The site on this target, a substrate-binding domain-containing protein from Staphylococcus xylosus, posed a mixed chemical problem. A binder had to satisfy the backbone hydrogen-bonding groups of a strand edge while covering oily helical surfaces bordered by charged residues. All structures and changes in binding described here came from computation, not measurement.

The target sequence, possibly one domain of the protein: MKEKIYVVSKPPIDITDLPHLPRIYYNTDTSLNKLIDDWWIGKFIEPPSITINADNMETSKEFVQNGLGFSILPGILLRDDDNLSKIPCLDQQGNYIIRNTHMILKEQYLNNTVVRAFYNFMKEVNLEF

The starting 66-residue minibinder: MKYELDLIFKTELSNGEIKEKPVTIPFEGKEDFTSEEIVEFFEDNEEQVEKFSKEISKRLEEFLKR

A model of the two together, with the target as the first chain:
Amino acid sequence: MKEKIYVVSKPPIDITDLPHLPRIYYNTDTSLNKLIDDWWIGKFIEPPSITINADNMETSKEFVQNGLGFSILPGILLRDDDNLSKIPCLDQQGNYIIRNTHMILKEQYLNNTVVRAFYNFMKEVNLEF
Amino acid sequence: MKYELDLIFKTELSNGEIKEKPVTIPFEGKEDFTSEEIVEFFEDNEEQVEKFSKEISKRLEEFLKR
């Protein structure tokens, strides 16, 4: 599953204005934080104007929906009917910044006949996320 | 008899960062199932398959939203 990272705001915004707009920050893991920070540093000289630090990305989205600023959110949070403006983050080469998630069965359990048969059955059902 | 499906959720980010989390999801079966019996069991047990799919989706969302 591939997901893009978006600049999300209630009114549409000009991405060149971001350093001067109120940014809603949120607590998340170090890998996502580093991806977003690397994007910011590659695009802007100025640091962000962080006005709110939300406990998690879901709360950050709620603050955006209430017009308190913009946030930089992964696609898993975003739906077409959210009534929010979203602008994909592009790296310096013009490619989307993304995260790609895989589900992997541990190799040491491939030899368990019951577990292997169940895994193969689930692959045929075509799980939807 | 209770069995466990042991998975790894692995996220690769475009800047080269990697995030992994092991996840264990239980399921029930008979102790002496053959591979064919297990497939028939799950084909006949849509409720357990649906419950398992929802649990995977829930754990994946928690992983991606942390």

In the starting model, the binder's first strand paired with the target between Ile98 and Lys106. Its two helices reached target Phe118 and Phe121, and the second continued past Thr101 toward Glu58. Each variant was built on, and compared with, the best design up to that point, called the baseline.

Phe42Ser versus the baseline was predicted to be equivalent, and was not kept. In the binder's first helix, Phe42 had rested against target Phe118 and Phe121, whereas the small, polar serine made no lasting contact. The binder shifted, its Leu5 reaching target Tyr109 and its Phe27 reaching Asn112, which may have offset the lost aromatic packing.

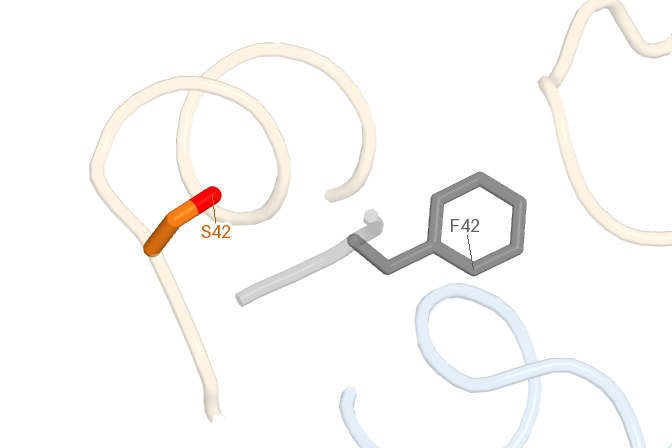
Phe42Ser, with the old binder overlaid on the new pose and no target residue near enough to draw; close-ups show old side chains in gray, new ones in orange and target residues in blue. Here and below, any dashes link polar atoms that lie close in one sampled model; the text follows the consensus of the predictions, so the two can differ.

With Leu13Phe in place, the binder appeared in the model to outbind the baseline, and the edit was carried forward. At the end of the first strand, leucine had touched target Ser31, Leu35 and Arg99. Phenylalanine kept these partners and added Leu32, suggesting that the larger ring filled a hydrophobic recess more completely. Binder Glu17 also gained a hydrogen bond to target Ser31.

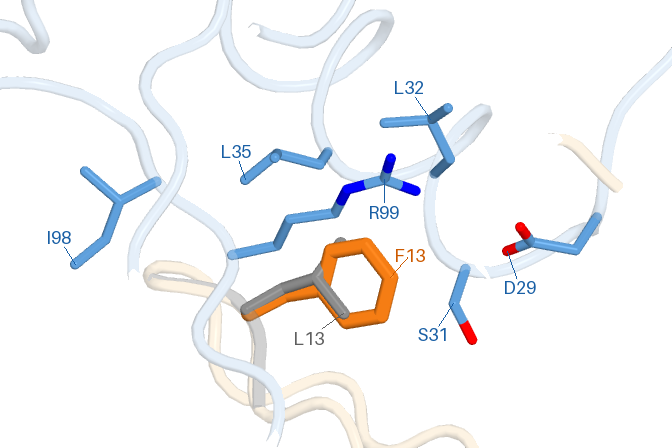
Leu13Phe among target Ser31, Leu32, Leu35 and Arg99.

Predicted binding after Ile38Ala/Ile56His was improved, and both edits joined the baseline. In the first helix, alanine gave up isoleucine's contact with target Val114 and only grazed Ala117. In the second, histidine kept target Phe129 but lost Leu127. Meanwhile binder Tyr3 gained target Asn112 and Val115, and binder Leu5 gained Phe129. The benefit may have come from a better-seated first strand, but neither edit could be credited alone.

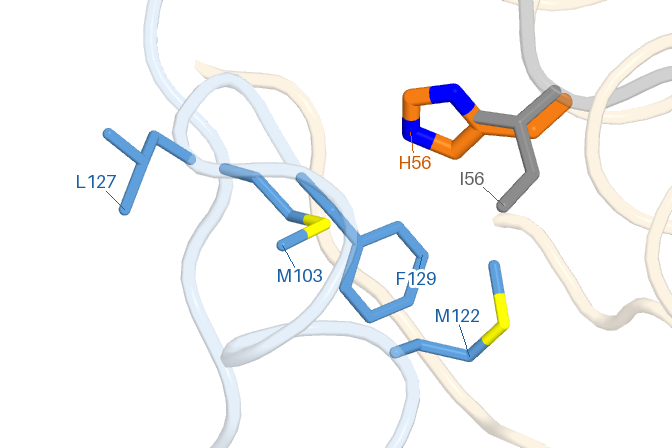
Ile56His near target Met103, Leu127 and Phe129.

Glu43Tyr was computed to be level with the baseline and was set aside. The glutamate, in the first helix, had lain against target Phe121. Tyrosine might have offered ring-to-ring packing but only brushed that residue, and binder Val39 lost its own contact with it.

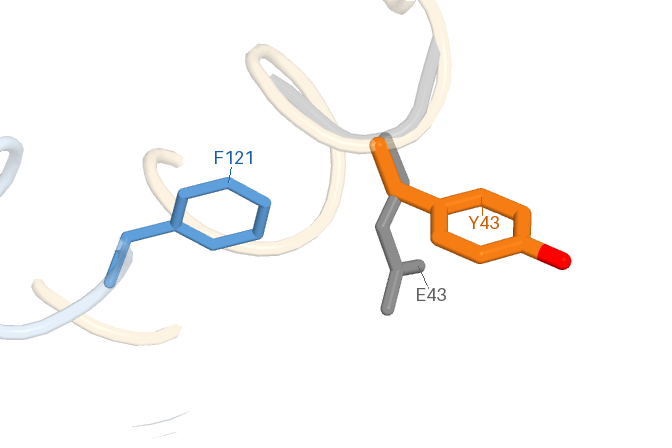
Glu43Tyr beside target Phe121.

With Leu5Met/Val49Ile, the binder was predicted to match the baseline, so neither edit was retained. On the first strand, methionine kept leucine's contacts with target Leu105, Phe118 and Phe129 and added Tyr119. In the second helix, isoleucine added target Phe118 to valine's Phe121 and Met122. Both suited these oily surroundings, though binder Lys10 and Glu12 lost side-chain packing with target His102, possibly cancelling any gain.

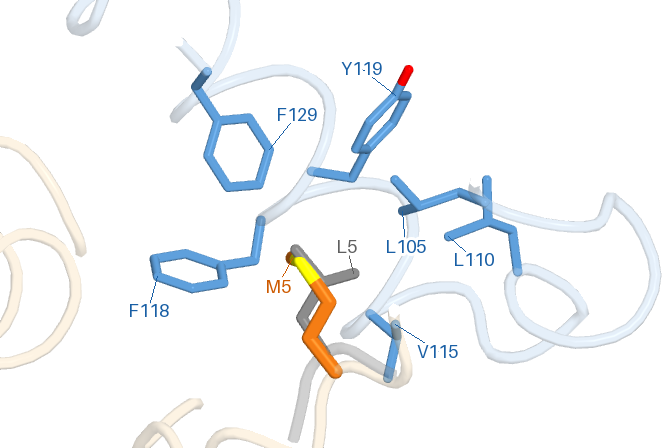
Leu5Met among target Leu105, Phe118, Tyr119 and Phe129.

Modelled binding after Ile8Lys was sharply reduced, and the edit was dropped. This first-strand residue kept its backbone hydrogen bond to target Ile104, but traded isoleucine's packing against Lys106 and Tyr109 for contact with Ile104 and a salt bridge to Glu128. Binder Tyr3 and Leu5 also lost the contacts they had recently gained. The new charge pair seemingly did not pay for the accompanying rearrangement of the strand.

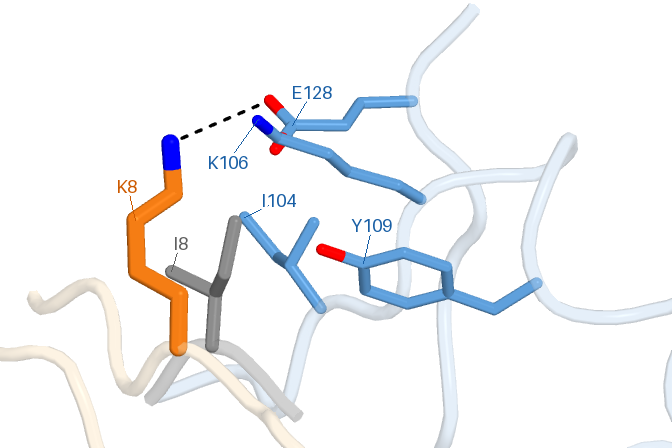
Ile8Lys with target Ile104, Lys106, Tyr109 and Glu128.

Glu17Asp came out equivalent to the baseline in the prediction and was not adopted. On the second strand, the shorter acid still hydrogen-bonded to target Ser31 but no longer reached Lys34, and binder Asn15 lost its hydrogen bond to target Asp38. These polar contacts at the rim, where water competes, apparently contributed little.

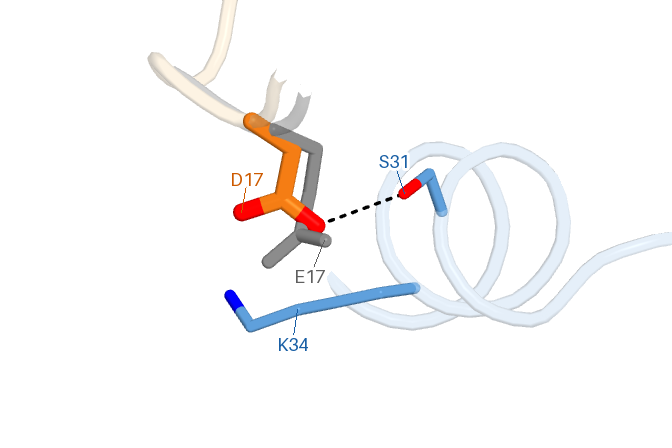
Glu17Asp near target Ser31 and Lys34.

With Phe63Gln, the binder was expected to underperform the baseline by a wide margin, and Phe63 stayed. Near the end of the second helix, the ring had covered target Thr101, while glutamine found no stable partner. Binder Leu60 took up contact with Thr101, but distant Leu5 lost target Leu105 and Phe129. The ring may therefore have both shielded the paired strands and steadied the binder's position.

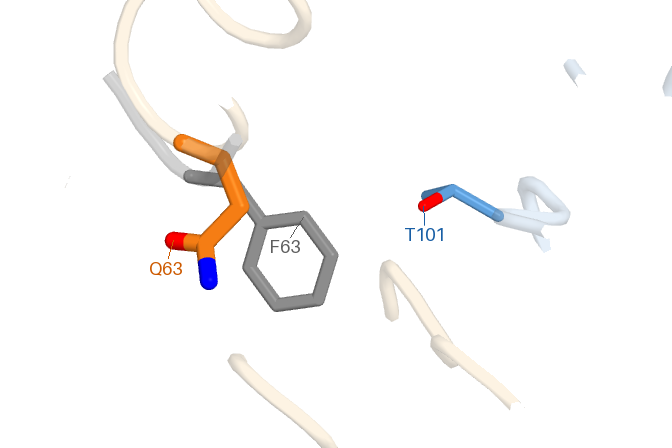
Phe63Gln beside target Thr101.

Predicted binding after Lys19Tyr was essentially unchanged, and the lysine was retained. On the second strand it had formed a salt bridge with target Asp29. Tyrosine still touched Asp29 without the charge pairing, and binder Arg66 gained contact there too. The salt bridge thus looked replaceable.

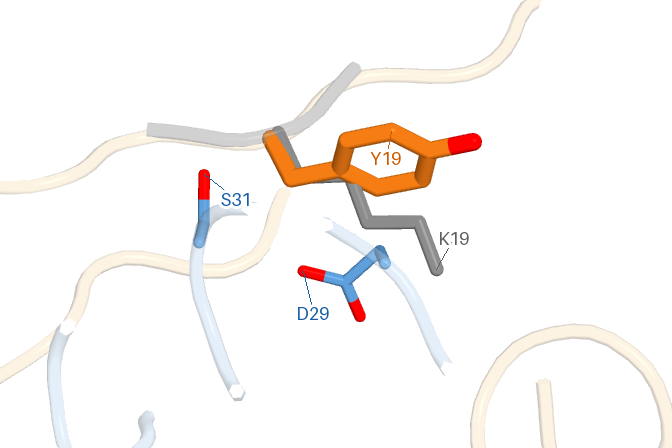
Lys19Tyr near target Asp29 and Ser31.

Glu4Asp/Phe13Asn was predicted to be far weaker than the baseline and was discarded. On the first strand, Glu4 had only skimmed target Val115, whereas Phe13 had nestled among Ser31, Leu32, Leu35 and Arg99. The variant yielded no reliable bound arrangement, so its new contacts could not be read. A small polar amide in that hydrophobic recess was the likelier cause, although the edits were not separated.

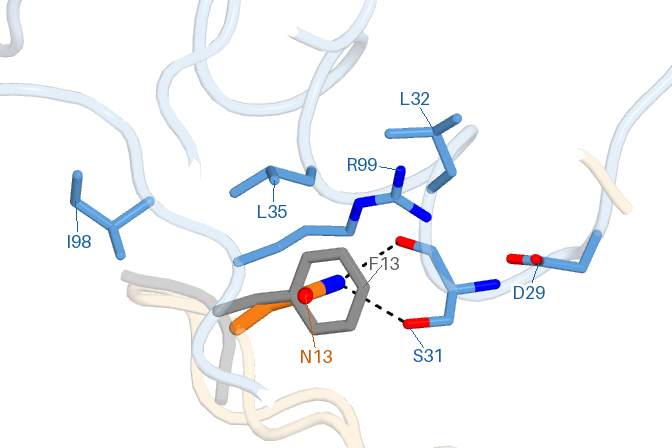
Phe13Asn with target Ser31, Leu32, Leu35 and Arg99.

With Leu7Phe, the binder was computed to outbind the baseline, and this became the new baseline. Phenylalanine met the same target residues as the first-strand leucine had, Met103 and Leu105, and binder His56 gained contact with Met103. The broader ring plausibly covered this nonpolar patch more snugly, since it had found no new partner of its own.

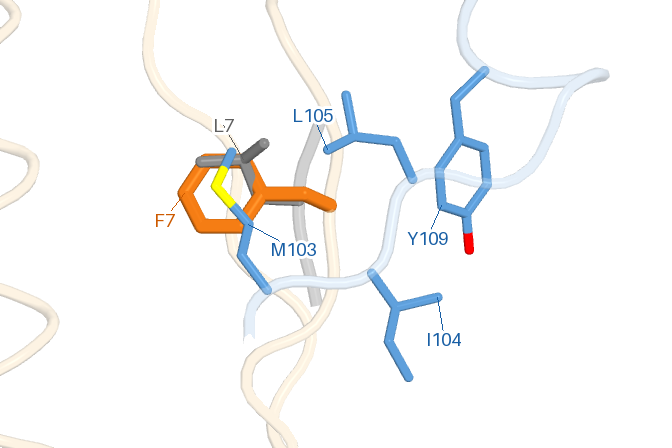
Leu7Phe against target Met103 and Leu105.

Modelled binding after Ile8Lys/Ser35Asp was reduced, and the pair was left out. In this baseline, Ile8 made only its backbone bond to target Ile104. Lysine again added packing there and a salt bridge to Glu128. In the first helix, aspartate replaced an unengaged serine, touching target Thr113 and pairing with Arg116. However, binder Phe33 lost target Ala117 and binder Phe42 lost Phe121, so the charge pairs may have come at the expense of nonpolar packing.

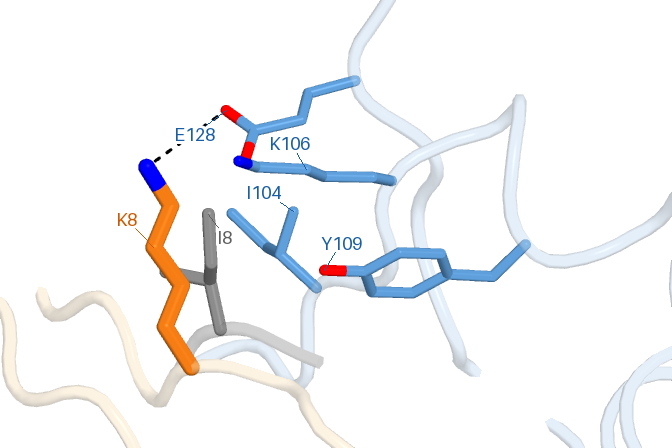
Ile8Lys near target Ile104 and Glu128.

Leu5Ile/Ser53Ile was far weaker than the baseline by prediction and was not kept. The beta-branched isoleucine at position 5 met target Tyr109 and Val115 in place of Leu105 and Phe129. In the second helix, Ser53 had been at the fringe of target Met122 and Asn126, while isoleucine pressed against Phe118 and Phe121. Binder Tyr3 and Phe27 both lost target Val115. Either edit could have pushed the binder out of its earlier fit.

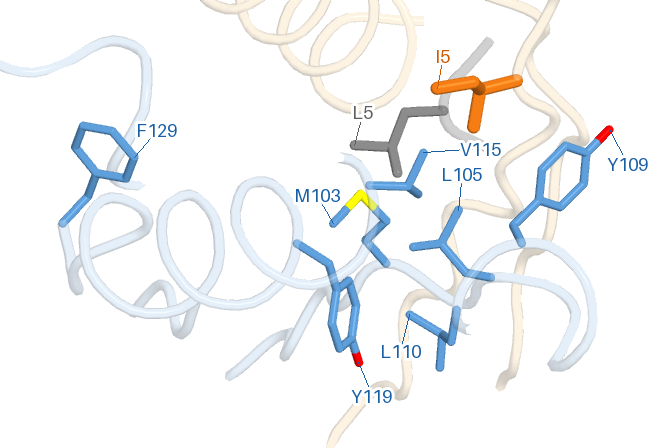
Leu5Ile among target Leu105, Tyr109, Val115 and Phe129.

With Thr11Leu/Phe52Trp, the binder was predicted to fall well short of the baseline, and both edits were dropped. On the first strand, leucine still touched target Arg99 and Thr101 but had no hydroxyl to keep threonine's hydrogen bond to Thr101. In the second helix, the bulkier tryptophan held target Phe118 but lost Phe129. Binder Phe63 and Leu64 also came away from Thr101. The missing bond, crowding or both could have been responsible.

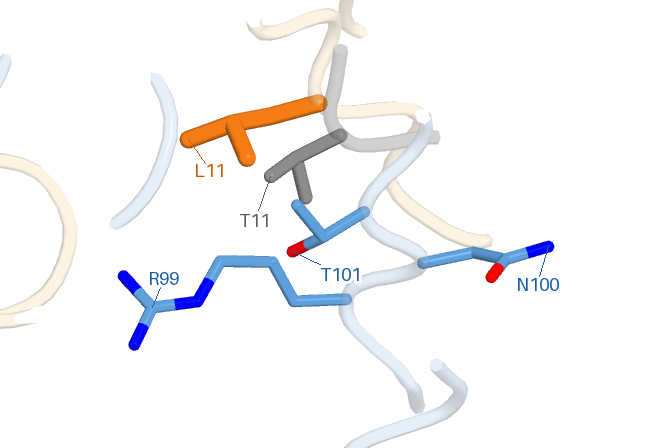
Thr11Leu beside target Arg99 and Thr101.

Computed binding after Ser53Ile/Glu61Leu was greatly reduced, leaving the baseline as it was. Both edits made the second helix oilier. Ile53 met target Phe118, away from serine's faint contacts with Met122 and Asn126, and Leu61 reached Ile76 where glutamate had been free. Binder Tyr3 lost target Asn112, Val114 and Val115. A similar loss in the earlier Ser53Ile variant cast suspicion on bulk at position 53, though that edit was never tested alone.

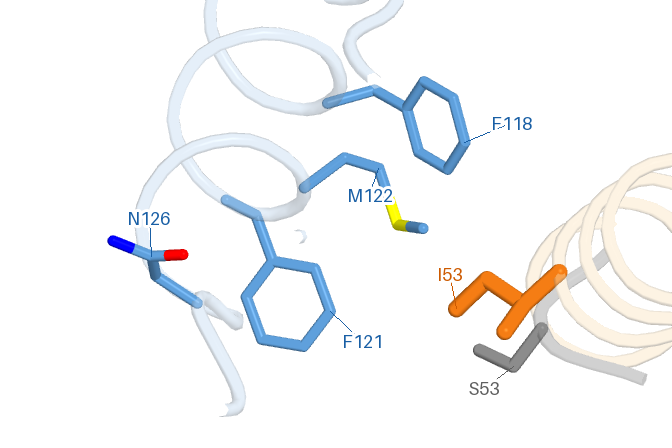
Ser53Ile near target Phe118, Met122 and Asn126.

Asp6Asn/Ile8Lys was predicted to be on a par with the baseline and was not taken up. Asparagine kept aspartate's first-strand contact with target Tyr109. Lysine preserved the backbone bond to Ile104 and leaned on that residue, this time without bridging to Glu128, and binder Tyr3 kept its contacts. The cost of Lys8 thus seemed to depend on context, perhaps on whether the start of the strand stayed seated.

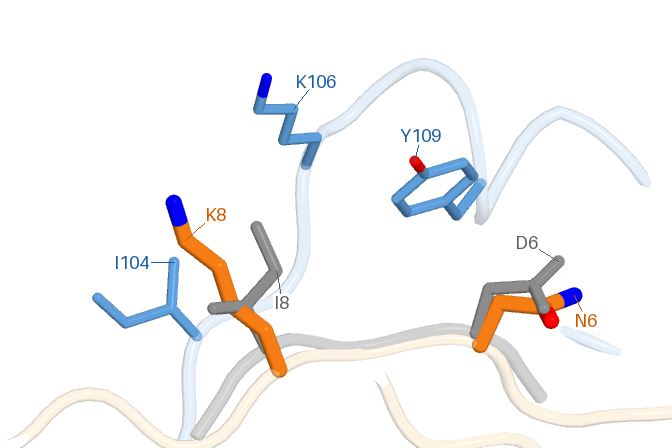
Asp6Asn/Ile8Lys with target Ile104, Lys106 and Tyr109.

With Glu43Tyr, now on the Phe7 background, the binder again appeared to match the baseline in the model, and the glutamate stayed. Tyrosine lay against target Phe121 as glutamate had, with nothing else altered. An aromatic ring seemed to offer no advantage at this first-helix position.

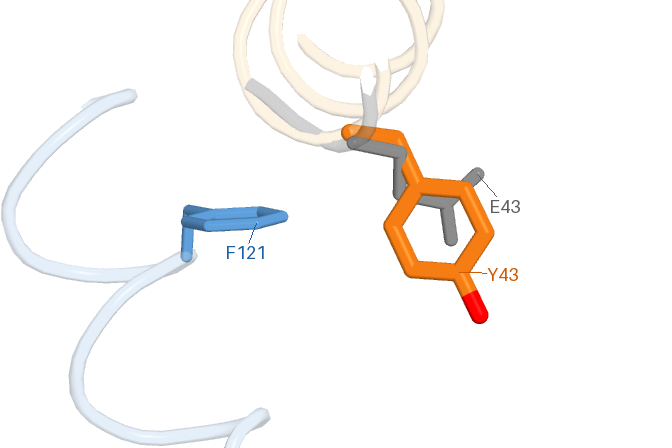
Glu43Tyr next to target Phe121.

Predicted binding after Lys10Arg/Ser35Asp was about the same, and neither edit was carried forward. Like lysine, the first-strand arginine made a backbone bond to target His102 and lay along Ile104, as suited a swap between long, basic side chains. Asp35, replacing the unengaged serine, only grazed target Ala117 and did not repeat its salt bridge to Arg116.

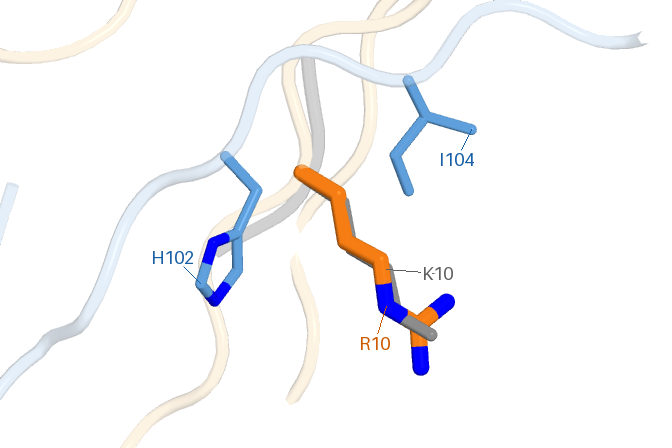
Lys10Arg with target His102 and Ile104.

The best design overall carried Leu7Phe/Leu13Phe/Ile38Ala/Ile56His. It was predicted to bind far better than the starting design, with a confidently modelled interface.

Its sequence: MKYELDFIFKTEFSNGEIKEKPVTIPFEGKEDFTSEEAVEFFEDNEEQVEKFSKEHSKRLEEFLKR

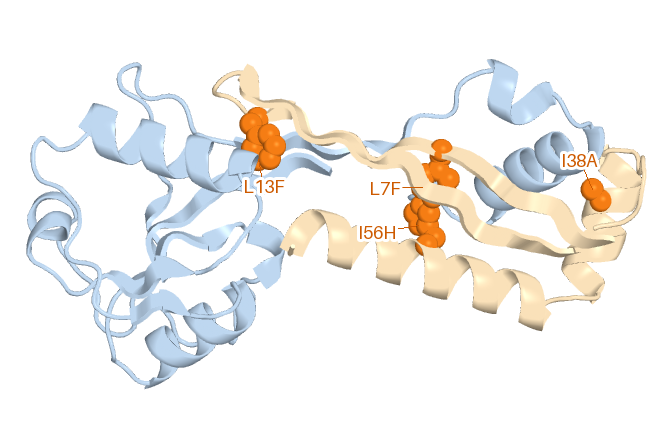
The final complex, with the target pale blue, the binder pale orange and side chains that differ from the start as orange spheres.

The predictions favored a binder strand paired with the target's backbone from Ile98 to Ile104 and flanked by well-fitted aromatic rings. The clearest were binder Phe13 beside target Leu32 and Leu35, Phe7 over Met103 and Leu105, and Phe63 over Thr101. The best model also placed binder Tyr3 by target Val114 and Val115, a nonpolar residue 5 against Leu105 and Phe129, and the hydroxyl of Thr11 at Thr101. Ala38 and His56 were supported only as a pair, while positions 17, 19, 42 and 43 tolerated the substitutions tried.

The predictions argued against a polar replacement for Phe63 and, outside the Asp6Asn context, against lysine at position 8. On the weaker evidence of paired edits, they also disfavored a small polar residue at 13, isoleucine at 5 or 53, leucine at 11 or 61, and tryptophan at 52. Added salt bridges or oily contacts brought no predicted benefit when existing packing was disturbed.